# Editing an antibody Fv against a colicin E3/pyocin S6 family cytotoxin

Target, a colicin E3/pyocin S6 family cytotoxin from Actinomycetes: MVWSPIPEDCFLRNLRQIYKYGERRWVSEDGKRIYTWDGEHGGEVEVYDKRGRHLGVVHPFSRALIKPAVRGRSIDV

Starting Fv, with heavy (HC) and light (LC) chains each numbered sequentially: VH: EVKLQESGPSLVKPSQTLSLTCSVTGDVDPEDLYSWIRQFPGNRLEYMGFVMEGNNANYNPSLKSRISITRDTSKNQYYLDLNSVTTEDTAVYYCANTLGEYWGQGTTVTVSS VL: DIELTQSPATLSVTPGNSVSISCRASQSVQYSGGVNMLFWYQQKSHESPRLLIKYANQLLSGIPSRFSGSGSGTDFTLSINSVETEDLAVYFCQQSHRPPVTFGGGTKLEIK

Every structure here is a computed model, and every effect on binding is predicted from those models rather than measured.

## CDR-L1 and CDR-H2

Round 1 makes LC G34T in CDR-L1, where the glycine has no lasting contact with the target. The variant is predicted to bind about as well as the starting design, which remains the current lead. Threonine does not engage the target either, which probably explains the indifference.

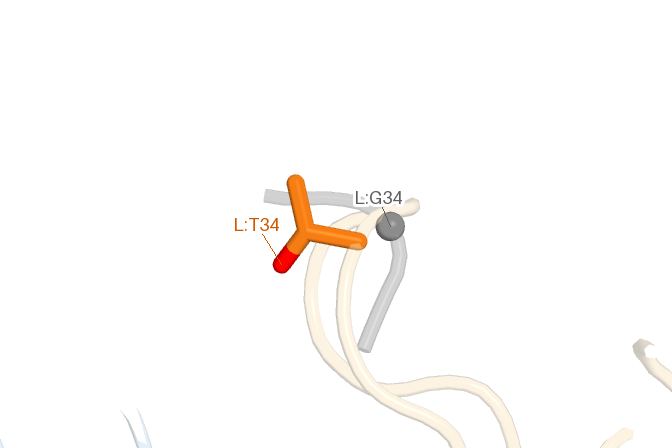
LC G34T, with the old residue gray and the new one orange; target residues, blue in these close-ups, are too distant to be drawn. Each close-up shows one of several predicted models, with close polar atoms joined by dashes; the text goes by what most predictions agree on, which may be fewer bonds.

Round 2 makes HC G54L in CDR-H2, where the glycine backbone hydrogen-bonds to target Glu29. Benchmarked against the current lead, the variant ranks about equally for predicted binding and is not kept. Leucine retains the bond and also rests against Glu29. A backbone bond needs no particular side chain, and a greasy group likely gains little beside a carboxylate.

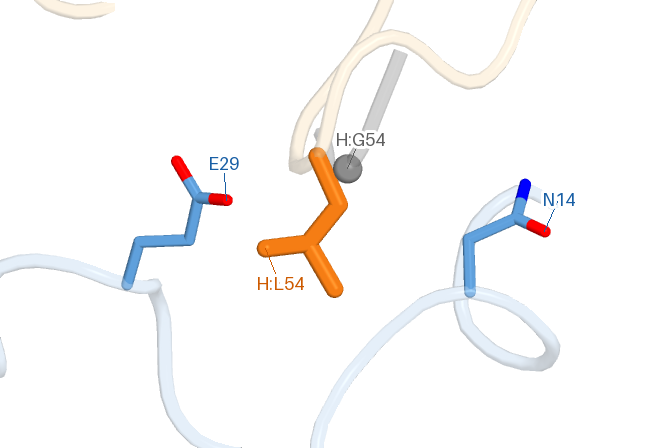
HC G54L with target Asn14 and Glu29.

## Around the target loop from His59 to Ile66

Round 3 makes LC H97N in CDR-L3, where the histidine only grazes target His59 and Phe61. Predicted affinity after the edit stands above that of the current lead, and H97N is carried forward. LC Asn97 hydrogen-bonds to target His59 through both backbone and side chain. The compact amide seems to achieve a polar fit that the bulkier ring does not.

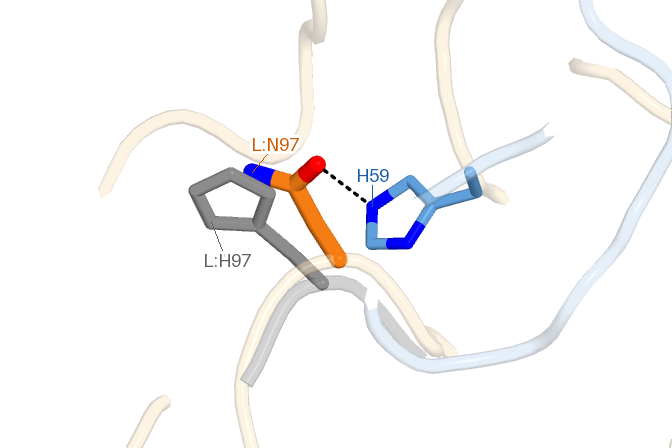
LC H97N with target His59.

Round 4 makes HC L33P in CDR-H1, where the leucine lies against target Arg63. Carrying this edit, the binder is severely impaired in modelled binding, so the current lead stands. Proline still meets Arg63, and HC Glu31 and Glu53 now touch target Ser28. However, HC Arg71 loses its salt bridge to target Glu29, and LC Ser32 its hydrogen bond to target Glu44. Proline's constrained backbone may reshape the loop and disturb contacts well beyond it.

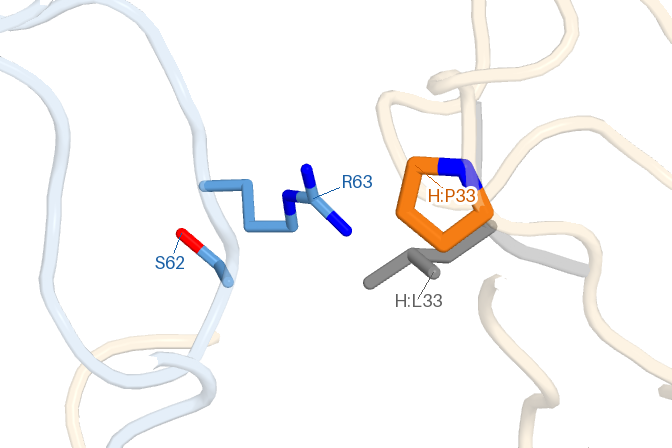
HC L33P with target Ser62 and Arg63.

Round 5 makes HC L33F + LC P99N. The leucine contacts target Arg63, while the CDR-L3 proline sits against target Asp9 and Phe61. This variant is predicted to be a weaker binder than the current lead and is dropped. Phenylalanine stays on Arg63, and asparagine keeps the Phe61 contact while bonding to Asp9 through its backbone. These contacts do not explain the loss, and neither edit can be singled out.

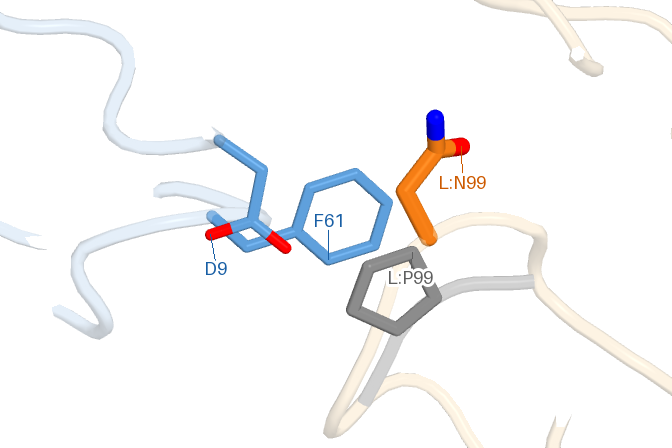
LC P99N with target Asp9 and Phe61.

Round 6 makes LC Y31N + LC Y55M. In CDR-L1, Tyr31 hydrogen-bonds to the backbone of target Gly43 and covers target His59, Pro60 and Ile66. In CDR-L2, Tyr55 touches target Ala64 and bonds to the backbone of target Leu65. Set against the current lead, the variant ranks lower for predicted binding, and both tyrosines stay. Asparagine merely brushes the target, methionine settles against Ile66, and the tyrosines' hydrogen bonds vanish. Losing rings that combine broad packing with a hydroxyl is the likely cause, though each edit's share is unknown.

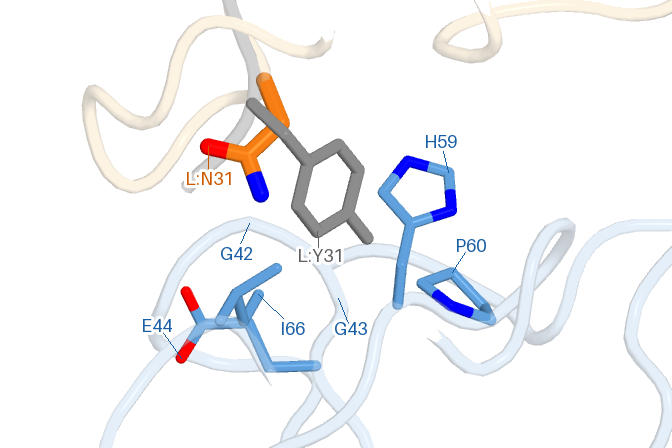
LC Y31N with target Gly43, His59, Pro60, Ile66 and nearby residues.

Round 7 makes HC F50V in CDR-H2, where the phenylalanine leans on target Phe61. Computed affinity stays about level with that of the current lead, and the edit is not adopted. The shorter valine has no persistent target contact, suggesting that this aromatic pairing contributes little.

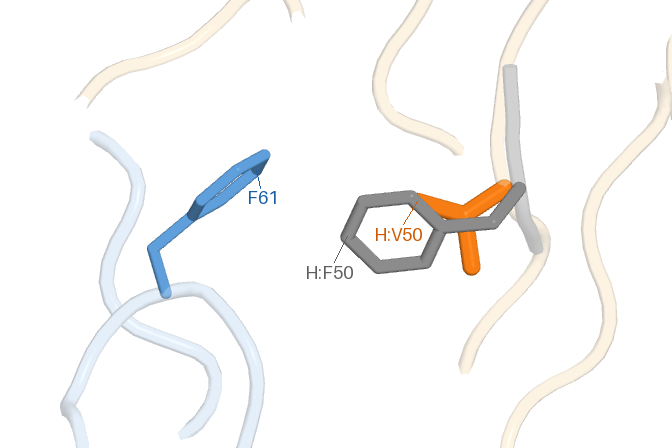
HC F50V with target Phe61.

Round 8 makes LC N97P, replacing the asparagine that hydrogen-bonds to target His59. With this edit, binding is predicted to be impaired relative to the current lead, so asparagine remains. Proline loses the His59 bonds and only skims target Phe61. Nearby, LC Pro99 leaves target Asp9 and LC Val101 leaves Phe61, while the HC gains contact with target Ser62. Proline cannot donate a hydrogen bond, and its rigidity may also change how the Fv sits.

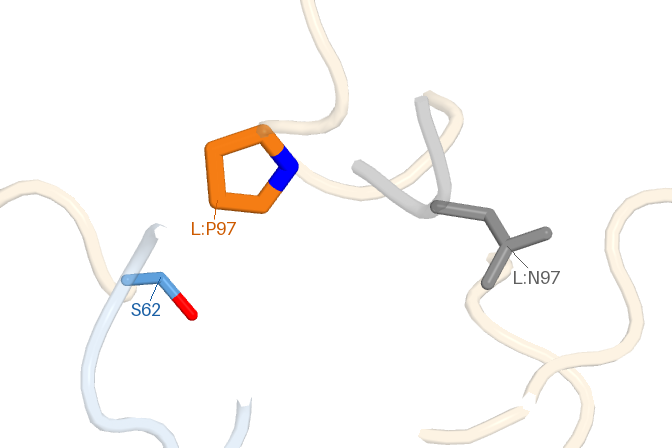
LC N97P with target Ser62, the old binder overlaid on the new pose.

Round 9 makes LC S96I in CDR-L3, where the serine has only faint contact with target His59, Phe61 and Ser62. The variant is a stronger predicted binder than the current lead and replaces it. Isoleucine fits against Ser62, and LC Met37 now reaches target Ile66, although LC Ser32 loses a hydrogen bond to the backbone of target His41. The larger, branched side chain probably fills space that serine leaves open.

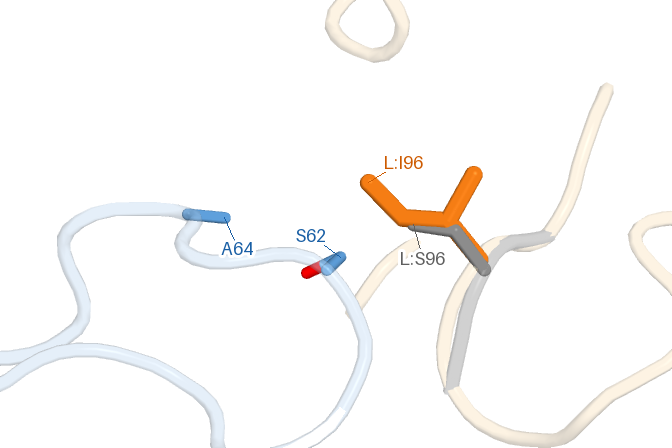
LC S96I with target Ser62 and Ala64.

## The heavy chain at target Arg63 and Ala64

Round 10 makes HC L99F in CDR-H3, where the leucine rests on target Ala64. Benchmarked against the current lead, the variant ranks lower for computed binding and is set aside. Phenylalanine spreads across target Ser62, Arg63 and Ala64, but HC Glu31 loses its salt bridge and backbone hydrogen bond to Arg63. The ring may crowd the arginine away from its partner, costing more than the added packing returns.

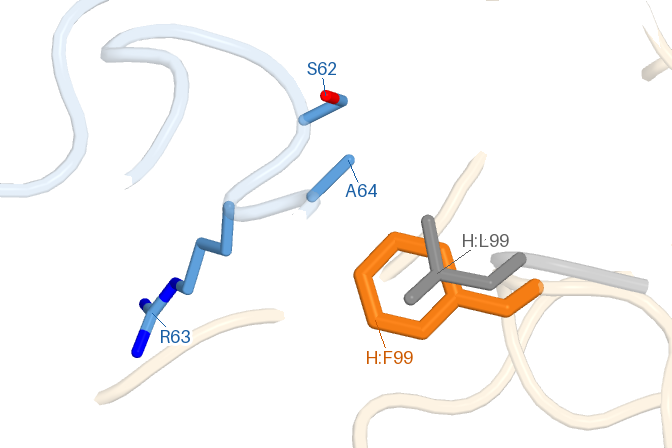
HC L99F with target Ser62, Arg63 and Ala64.

Round 11 makes HC L33S + HC L99D, replacing the leucines that touch target Arg63 and Ala64, respectively. Predicted affinity falls far below that of the current lead, and neither edit is kept. Serine hardly reaches Arg63, and aspartate finds no stable partner despite the nearby positive charge. Hydrogen bonds also rearrange, with HC Glu31 trading target Tyr35 for Ser28. Together, the short polar side chains probably strip nonpolar support from this target loop.

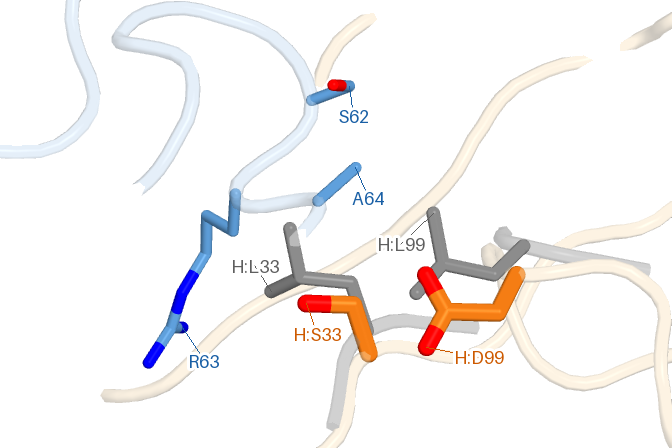
HC L33S + HC L99D with target Ser62, Arg63 and Ala64.

## The central loop and its flanks

Round 12 makes LC S32E in CDR-L1, where the serine touches and hydrogen-bonds to target Glu44. Carrying this edit, the binder is essentially unchanged in predicted binding, and the current lead holds. Glutamate lies against target Gly42 instead, perhaps avoiding the like charge of Glu44. The serine's bond appears replaceable.

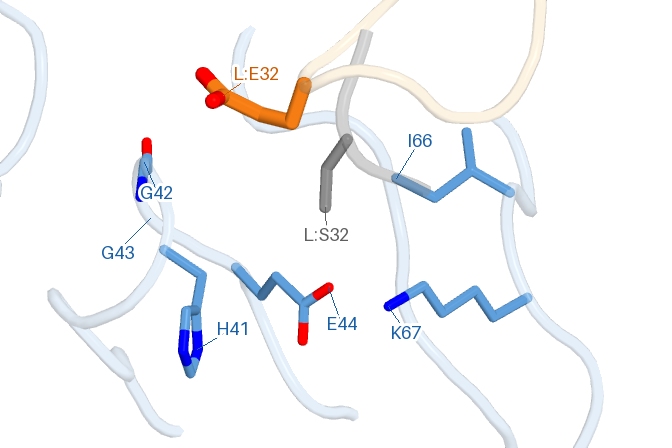
LC S32E with target His41 through Glu44, Ile66 and Lys67.

Round 13 makes HC M52L + LC S32Y. The CDR-H2 methionine contacts target Phe11, and the serine bonds to target Glu44. This variant is expected to bind more strongly than the current lead, and both edits are carried forward. Leucine meets target Asn14, while tyrosine lies over target His41 and Gly42. Additional packing appears from HC Glu53, HC Asn58 and LC Tyr31 onto target Asn14, Phe61 and Gly43, respectively. A flat ring plausibly suits the accessible backbone of a glycine-rich loop, but the gain belongs to the pair, since neither edit is tested alone.

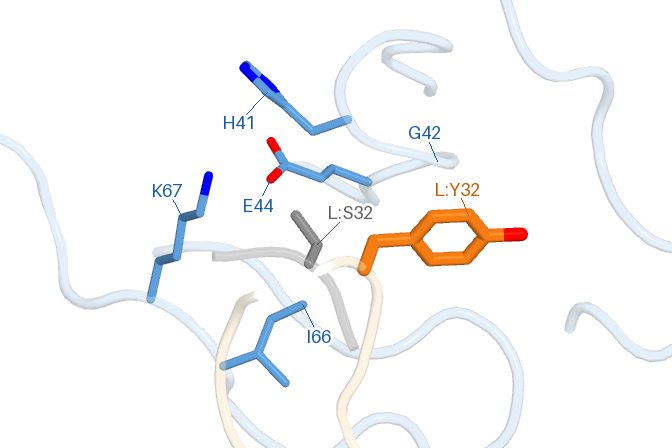
LC S32Y with target His41, Gly42, Glu44, Ile66 and Lys67.

Round 14 makes HC L99F + LC Y55D. The leucine sits on target Ala64, and the tyrosine bonds to the backbone of target Leu65. Compared with the current lead, the variant ranks far lower for predicted binding and is discarded. Phenylalanine again spans target Ser62 to Ala64, HC Glu31 again loses its bonds to target Arg63, and aspartate makes no sustained contact. L99F alone costs less in round 10, so losing the tyrosine probably adds harm, although the two backgrounds differ.

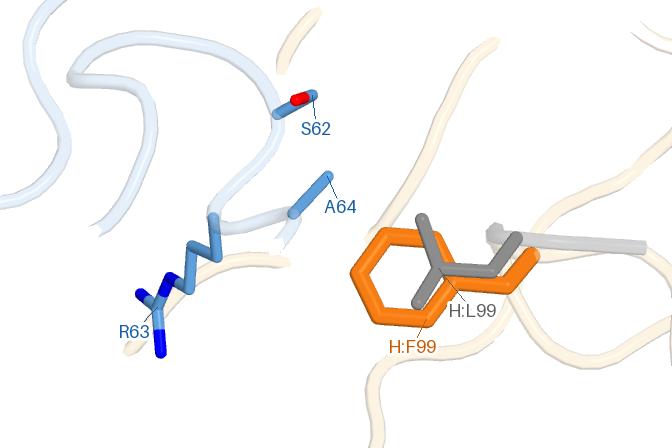
HC L99F beside target Ser62, Arg63 and Ala64.

Round 15 makes HC N58H in CDR-H2, where the asparagine touches target Phe61. Modelled affinity after the edit stands roughly level with that of the current lead, which is retained. Histidine keeps that contact, rests against target Asp9 and hydrogen-bonds to its backbone. These additions may only repay the cost of displacing water from polar groups.

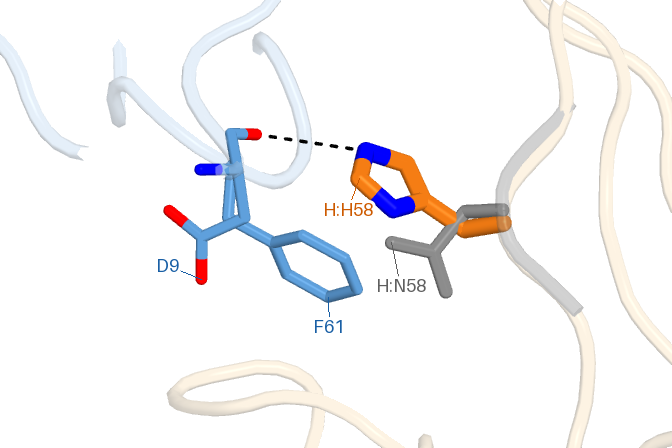
HC N58H with target Asp9 and Phe61.

## The whole interface

The best design overall carries HC M52L + LC S32Y + LC S96I + LC H97N. It is predicted to bind far better than the starting Fv, and its interface is modelled with confidence.

Final sequence: VH: EVKLQESGPSLVKPSQTLSLTCSVTGDVDPEDLYSWIRQFPGNRLEYMGFVLEGNNANYNPSLKSRISITRDTSKNQYYLDLNSVTTEDTAVYYCANTLGEYWGQGTTVTVSS VL: DIELTQSPATLSVTPGNSVSISCRASQSVQYYGGVNMLFWYQQKSHESPRLLIKYANQLLSGIPSRFSGSGSGTDFTLSINSVETEDLAVYFCQQINRPPVTFGGGTKLEIK

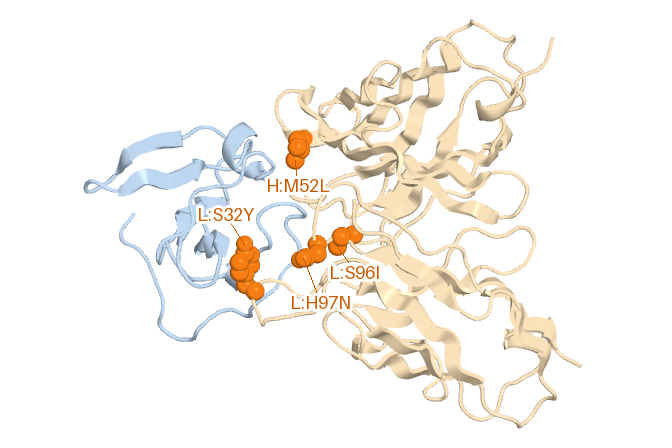
The final complex, with the target pale blue, the binder pale orange and side chains that differ from the start as orange spheres.

The predictions favor a binder that closely surrounds the target loop from His59 to Ile66. In CDR-L3, that means a compact hydrogen-bonding amide at LC 97 for target His59 and a branched hydrophobic side chain at LC 96 against target Ser62. Leucine is the preferred residue among those tried at HC 33 and HC 99, beside target Arg63 and Ala64. The best model also retains salt bridges from HC Glu31 and Glu53 to target Arg63, and from HC Arg71 to target Glu29, though these positions are never edited.

The models also favor tyrosines at LC 31 and LC 55 that bond to the target backbone, and a tyrosine at LC 32 together with leucine at HC 52. All of that evidence comes from paired edits. LC 34, HC 50, HC 54 and HC 58 accept the substitutions tried without predicted benefit.

The predictions disfavor proline at HC 33 or LC 97, phenylalanine at HC 99, and short polar replacements for HC Leu33 and Leu99 together. Extra contact alone does not ensure stronger predicted binding, particularly when it comes at the expense of the salt bridge between HC Glu31 and target Arg63.